# Editing a nanobody against a gammaproteobacterial thioesterase

The surface covered by this nanobody was a stretch of β-sheet and neighboring loops on a thioesterase superfamily protein from Gammaproteobacteria. It mixed exposed hydrophobic side chains with acidic and basic ones. All structures and binding effects described here were computed, not measured.

Target sequence: MSNATVLFEYPLEIRWGDMDALGHVNNVIYFRYFEQTRAAWLASIGEEGTINSADQGPLIITADATYLKPVVYPAQLLIRMLGEAPGRSSFVVRYEIFKRDDPETIYTTGSTKIVWADQKAGKSIPVPDHIRALLPKA

Starting nanobody: EVQLVESGGGLVQPGGSLTLSCAASGSLSGLSTLAWYRQAPGKKRELVAGIIFFNWLDYADSVKGRFTISRDNAKNSVYLQMNSLRAEDTAVYYCAVRGKRLFSFVHWGQGTLVTVSS

Predicted structure:
Amino acid sequence: MSNATVLFEYPLEIRWGDMDALGHVNNVIYFRYFEQTRAAWLASIGEEGTINSADQGPLIITADATYLKPVVYPAQLLIRMLGEAPGRSSFVVRYEIFKRDDPETIYTTGSTKIVWADQKAGKSIPVPDHIRALLPKA
Amino acid sequence: EVQLVESGGGLVQPGGSLTLSCAASGSLSGLSTLAWYRQAPGKKRELVAGIIFFNWLDYADSVKGRFTISRDNAKNSVYLQMNSLRAEDTAVYYCAVRGKRLFSFVHWGQGTLVTVSS
């Protein structure tokens, strides 16, 4: 059973141009939604410098998504972002996408594995204490 | 399991005000989303207002500037202040909450009717 807990919830209005020729949001665009949610989370906890290029910060090493129901413009989404218990230098973030008016239907799920890194040294480093404090305990 | 009891609905004239209350059976601190939804006869349920992550507020465009959502953690309650009510605000209003865990279900109250008519 996952011990993931909510780190952030983000409302997002999709754009008409997010749709492709098949008439719904293109699968690649969902990763932009995950990215935006993650950036907004970091800003909300005082990590603006990390978002905008820092010597140390999160690096995405894997990402995946599962598309359960298509999203069609117009739509207003609520994206839940949840964190799993961290390792020394890494943690997994999970995503759940709902429509704001349809909160019982999961449209998309996803995950990203994040490694905290020192960009100049090219090395992983421990997840900072203030980030670790927001995550479930191992 | 969380139980939710709404109150404060009733008949009000256009331009009037009402305050809806939602009392939770347990602490609000374990919940990530607190919201009011409404459903008018023959229509789909829609979000009215929500308190999401760190007390960020989300309002439907149709109610911005007229409705205010708030919470009182000591009383385990969520409120909806509705001002400048219009006939199109007539609906059953539902309190809804969701837990902080992955795949948490939405828990709904029984609903409280608001009728806006002259």
């Amino acid at each position: 059973m996952s011990n993931a807990t909510v780190l952030f919830e983000y409302p997002l209005e999709i754009r008409w141009g997010d749709m492709d020729a098949l008439g719904h949001v293109n699968n690649v665009i969902y990763f932009r939604y995950f990215e935006q949610t993650r950036a907004a989370w970091l800003a909300s906890i005082g990590e603006e410098g990390t978002i905008n290029s820092a010597d140390q910060g999160p690096l995405i090493i894997t990402a995946d998504a599962t598309y359960l129901k298509p999203v069609v413009y117009p739509a207003q989404l609520l994206i839940r972002m949840l964190g799993e218990a961290p390792g020394r230098s890494s943690f997994v973030v999970r995503y759940e996408i709902f429509k704001r008016d349809d909160p019982e239907t999961i449209y998309t799920t996803g995950s990203t594995k994040i490694v905290w890194a020192d960009q100049k040294a090219g090395k992983s480093i421990p997840v900072p204490d203030h980030i670790r404090a927001l995550l479930p305990k191992a | 399991e969380v139980q939710l009891v709404e109150s404060g609905g009733g008949l009000v004239q256009p331009g009037g005000s009402l305050t809806l209350s939602c009392a939770a059976s347990g602490s609000l601190s374990g919940l990530s989303t607190l919201a009011w939804y409404r459903q008018a006869p023959g229509k789909k349920r829609e979000l009215v207002a929500g308190i999401i992550f760190f007390n960020w507020l989300d309002y439907a465009d149709s109610v911005k500037g007229r409705f205010t959502i708030s919470r009182d953690n000591a009383k385990n309650s969520v409120y909806l202040q509705m001002n400048s009510l219009r006939a199109e605000d007539t609906a059953v209003y539902y309190c809804a909450v969701r837990g902080k865990r992955l795949f948490s279900f939405v828990h709904w109250g029984q609903g409280t009717l608001v009728t806006v008519s002259s």

Numbering runs sequentially along each chain, not by an antibody scheme. The binder's CDR1 and CDR2 loops met the target strand containing V6 to E9, CDR3 crossed target R80 and E96, and the framework met the target loop from R100 to E104. Each candidate was made from, and compared with, the template: the best design up to that point.

## Candidate 1: R98I

Binder R98, in CDR3, lay against target F98 and the like-charged R80, and hydrogen-bonded to the backbone of target P103. For binding, R98I was predicted to be strongly detrimental. The candidate could not be placed reliably on the target. Isoleucine lacks arginine's reach and side-chain hydrogen-bond donors, which probably outweighed any relief of charge repulsion.

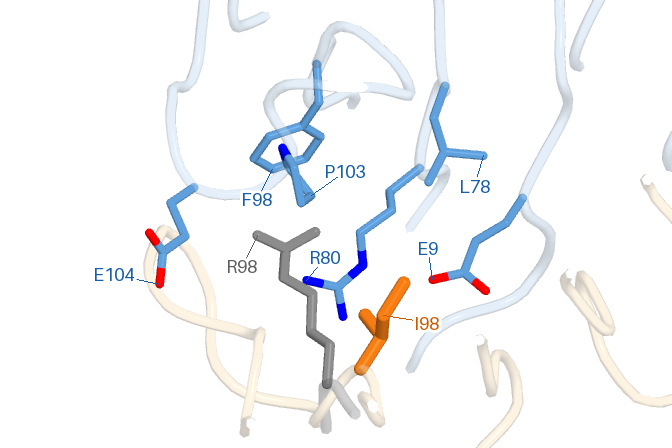
R98I near target R80, F98 and P103, with the old side chain gray, the new one orange and target residues blue. The close-ups each come from a single predicted structure, whose polar contacts are dashed; the text counts only contacts that most of the models share.

## Candidate 2: F53L

Binder F53, in CDR2, rested on target V6, L7 and F8. Compared with the template, the F53L binder showed essentially no change in predicted affinity and was not kept. Leucine still touched V6 and L7, and its backbone hydrogen-bonded to target E9. Binder F54 took over the F8 contact, perhaps compensating, while binder R45 gained a salt bridge to target E104.

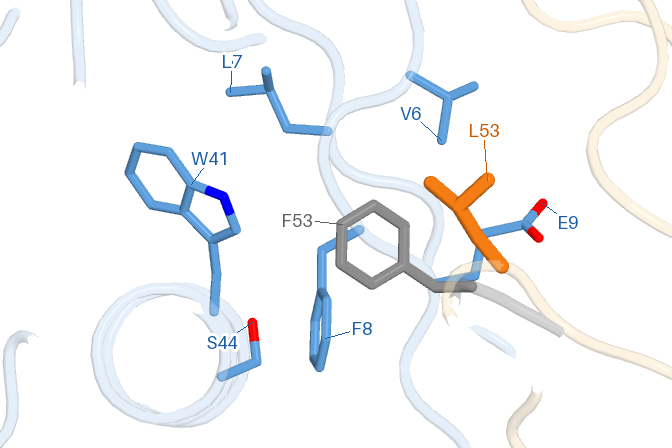
F53L beside target V6, L7, F8 and E9.

## Candidate 3: I52R, G99E and S104D

Binder I52 touched target E9 and L78. The backbone of binder G99 hydrogen-bonded to target R80, which binder S104 only grazed. The expected effect of I52R, G99E and S104D on affinity was severely detrimental. No dependable bound arrangement emerged. Three new charges may have been hard to accommodate, but their effects could not be separated.

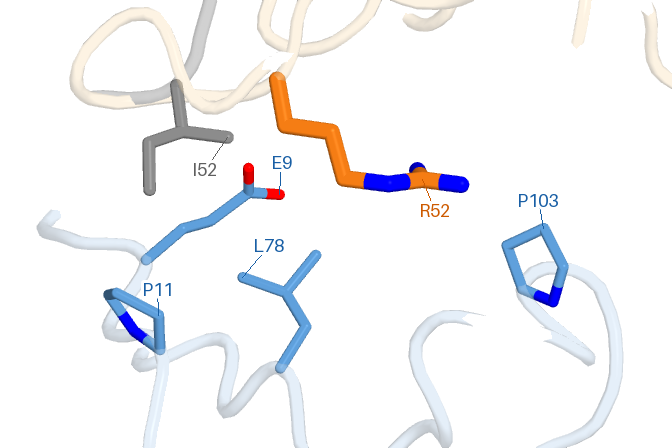
I52R with target E9, P11 and L78.

## Candidate 4: F103V

Binder F103, in CDR3, leaned on target I106 and hydrogen-bonded through its backbone to target E96. In the F103V variant, predicted recognition of the target was poorer. The hydrogen bond survived and binder R45 paired with target E104, but the I106 contact disappeared. Valine was probably too short to supply that packing.

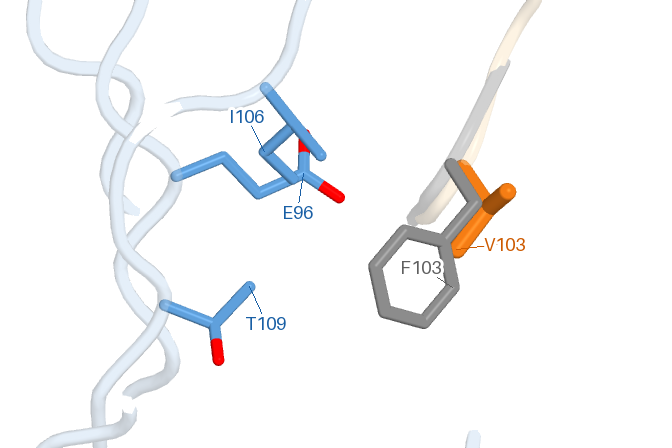
F103V near target E96, I106 and T109.

## Candidate 5: R98V

This edit replaced the binder arginine that contacted target R80, F98 and P103. As far as modelled binding went, R98V was highly detrimental, and the binder's position was uncertain. Like isoleucine, valine is branched and nonpolar, suggesting that this site needed arginine's length, its polar tip, or both.

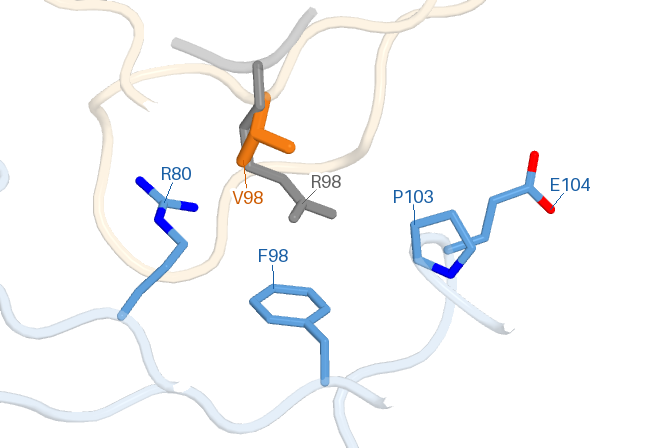
R98V beside target R80, F98 and P103.

## Candidate 6: R98I, G99E and V106L

Binder R98 and G99 both engaged target R80, while binder V106 sat against target P103 and E104. Relative to the template, the binder carrying R98I, G99E and V106L showed a large predicted loss of affinity. Its contacts could not be trusted. R98I alone had been damaging enough to explain this, so little could be inferred about the other edits.

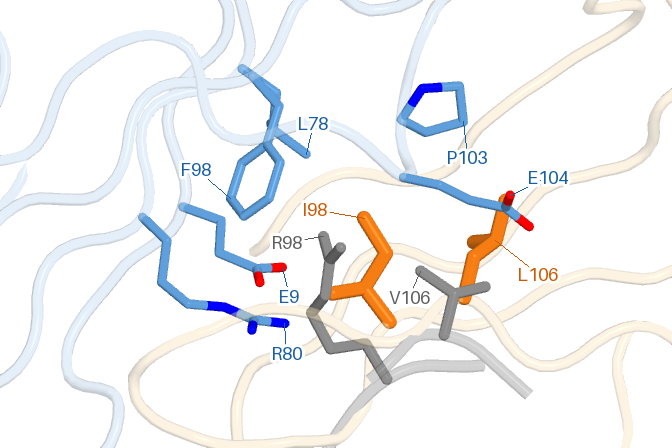
R98I and V106L with target R80, F98, P103 and E104.

## Candidate 7: L102K

Binder L102, in CDR3, lay across target L82, R94 and E96. No appreciable effect on affinity was expected from L102K, and the template stayed. Of those contacts, lysine kept only the like-charged R94. New packing of binder W56 on target Y10, and binder F103 on target E96, may have offset the losses.

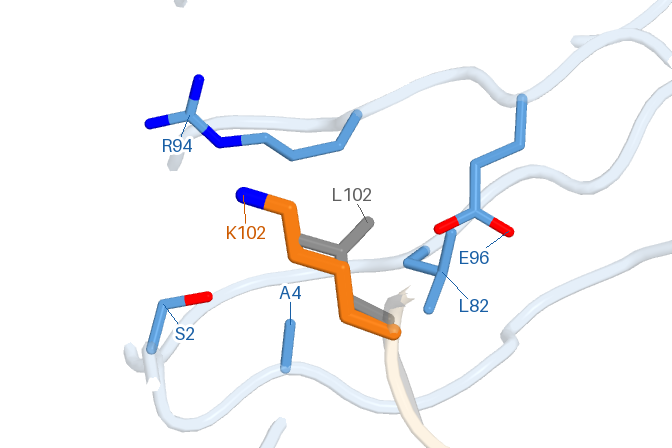
L102K near target L82, R94 and E96.

## Candidate 8: R101H

Binder R101, in CDR3, hydrogen-bonded to target N3. In the R101H variant, computed recognition was far poorer. There was no convincing model of the complex. Histidine is shorter and mostly uncharged, so it may not have reached the target's N-terminal segment, although one lost hydrogen bond hardly explained so large an effect.

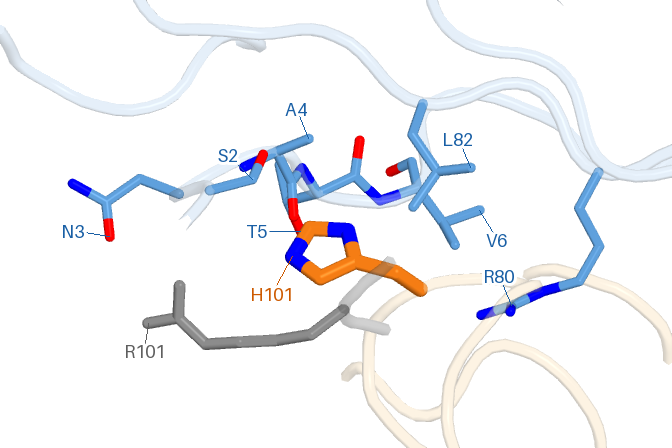
R101H, overlaid on the template's pose, near target S2, N3 and A4.

## Candidate 9: V106I

Binder V106 contacted target P103 and E104. In terms of binding, V106I was predicted to be neutral, and it was not carried forward. Isoleucine touched the same residues, so its extra carbon apparently fitted without adding anything useful.

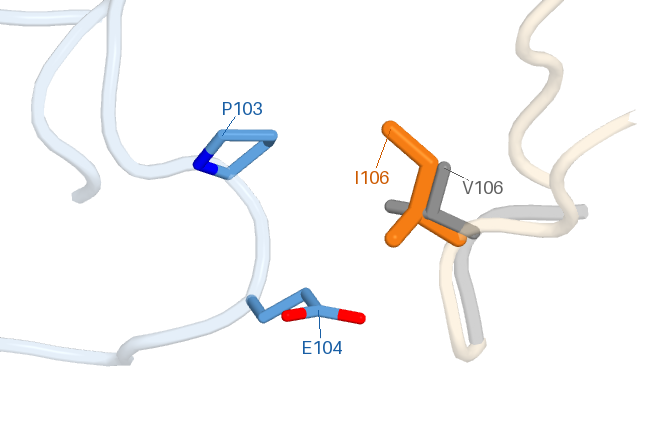
V106I beside target P103 and E104.

## Candidate 10: S32V, G99E and L102K

Binder S32, in CDR1, touched target V6 and hydrogen-bonded to target E9 and R80. Binder G99 also bonded to R80, and binder L102 covered target L82, R94 and E96. Against the template, the binder with S32V, G99E and L102K showed a steep drop in modelled affinity. Its placement was unresolved. Since L102K alone was tolerated, losing the serine hydroxyl or the glycine was the likelier cause.

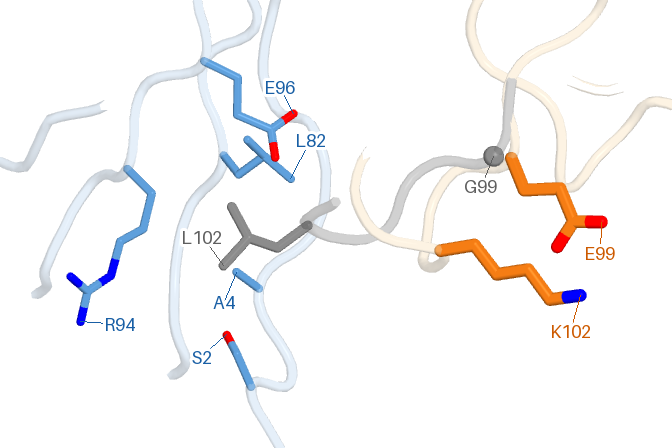
L102K and G99E, overlaid on the template's pose, with target L82, R94 and E96.

## Candidate 11: S32K, G99W and V106W

Binder S32 and G99 shared target R80 as a hydrogen-bond partner, and binder V106 met target P103 and E104. The predicted effect of S32K, G99W and V106W on affinity was strongly detrimental. No reliable binding geometry was found. Three much larger side chains plausibly crowded the interface, though none could be blamed individually.

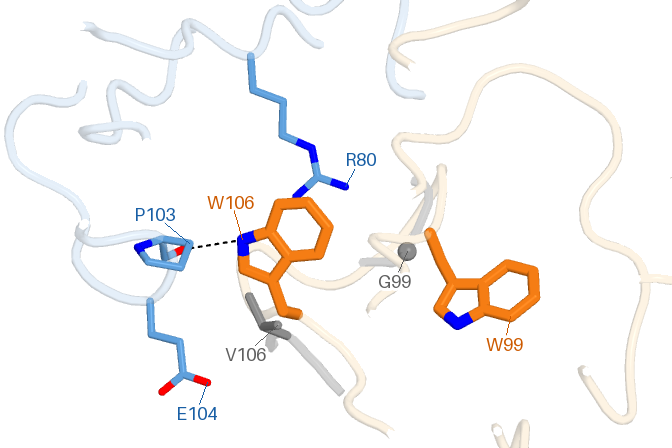
V106W and G99W near target R80, P103 and E104.

## Candidate 12: D58E

Binder D58, in CDR2, formed a salt bridge with target R100. In the D58E variant, recognition was predicted to be much poorer. The new contacts could not be established. Glutamate keeps the charge but adds a methylene group, so the salt bridge may have depended on precise spacing.

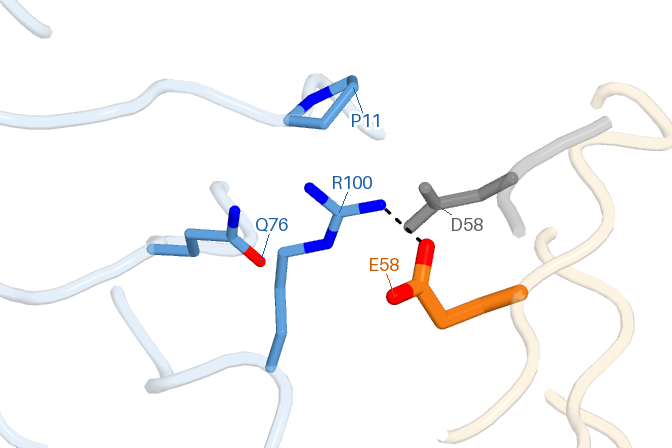
D58E with target P11, Q76 and R100.

## Candidate 13: W56I

Binder W56, in CDR2, had no consistent target contact in the template, which was still the starting design. For binding, W56I was predicted to be beneficial, and this candidate became the template. Isoleucine settled against target F8 and P11. A compact aliphatic side chain probably fitted this hydrophobic patch better than the broad indole ring.

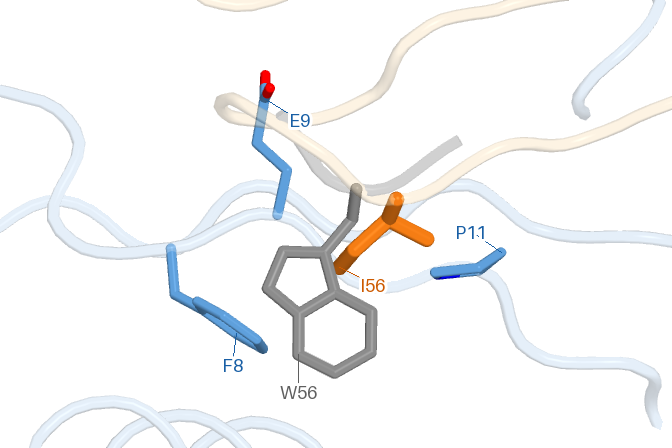
W56I beside target F8, E9 and P11.

## Candidate 14: I52Y

Binder I52 now touched target E9, P11 and L78. Compared with the template, the I52Y binder showed a gain in computed affinity, and the edit was kept. Tyrosine had the same partners. Binder F54 gained packing against target F8, S44 and I45, while binder F53 lost target F8 and binder Y59 lost its backbone hydrogen bond to target R100. The ring may have filled the site better, or helped by shifting its neighbors.

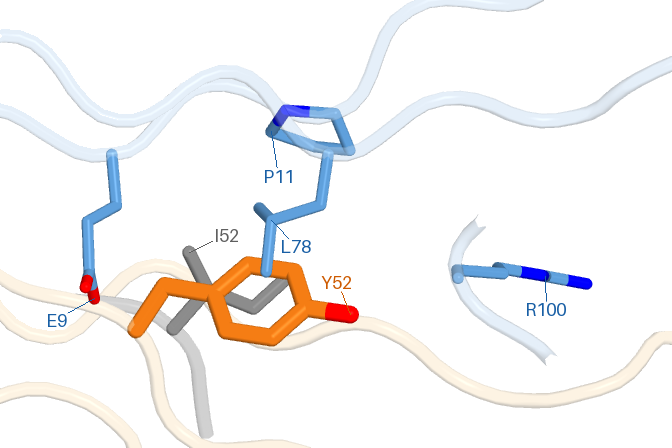
I52Y near target E9, P11 and L78.

## Candidate 15: L31F, F54N and F103N

Binder L31, in CDR1, made no persistent target contact. Binder F54 touched target F8, S44 and I45, and binder F103 engaged target E96 and I106. The expected effect of L31F, F54N and F103N on affinity was beneficial, and all were kept.

Binder F31 still lacked a steady partner, and binder N54 only brushed target L7, F8 and S44. Binder N103 retained the backbone hydrogen bond to E96 but lost I106, as valine had. Binder F53 regained target F8, which may have helped outweigh that loss, but the contacts did not clearly explain the gain, and no single edit could be credited.

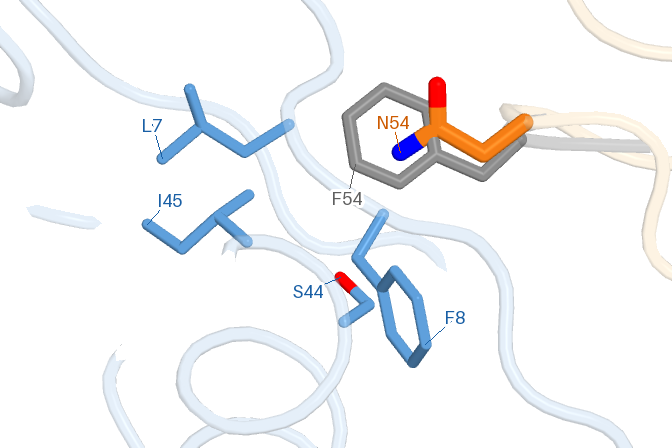
F54N with target L7, F8, S44 and I45.

## The best design

Candidate 15, carrying L31F, I52Y, F54N, W56I and F103N, was the best overall. It was predicted to bind far better than the starting nanobody, with a confidently modelled interface.

Final sequence: EVQLVESGGGLVQPGGSLTLSCAASGSLSGFSTLAWYRQAPGKKRELVAGIYFNNILDYADSVKGRFTISRDNAKNSVYLQMNSLRAEDTAVYYCAVRGKRLNSFVHWGQGTLVTVSS

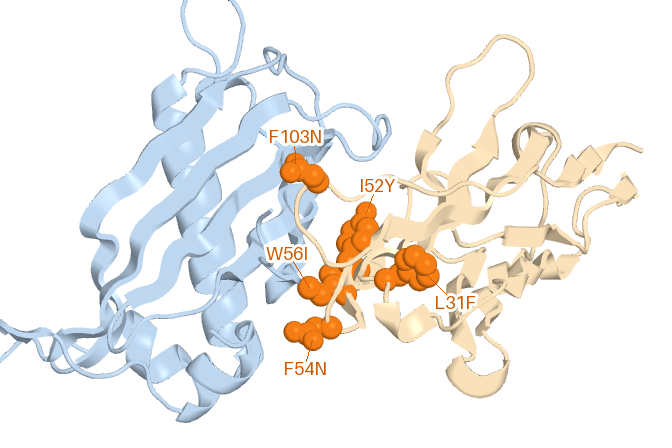
The final complex, with the target pale blue, the binder pale orange and side chains that differ from the start as orange spheres.

## What this target wants from a binder

The predictions favored keeping binder R98 against target R80, F98 and P103, binder R101 at the target's N-terminus, and the short acidic binder D58 opposite target R100. Around target F8, P11 and L78, they favored a compact hydrophobic residue at binder position 56 and tyrosine at 52. Binder positions 53, 102 and 106 tolerated leucine, lysine and isoleucine, respectively. Asparagine at binder 54 and 103 was supported only jointly and alongside L31F.

The predictions argued against shortening either binder arginine, lengthening D58, or putting valine at 103. Leaving binder S32 and G99 small, with their hydrogen bonds to target R80, also looked prudent, although that evidence came only from combined edits.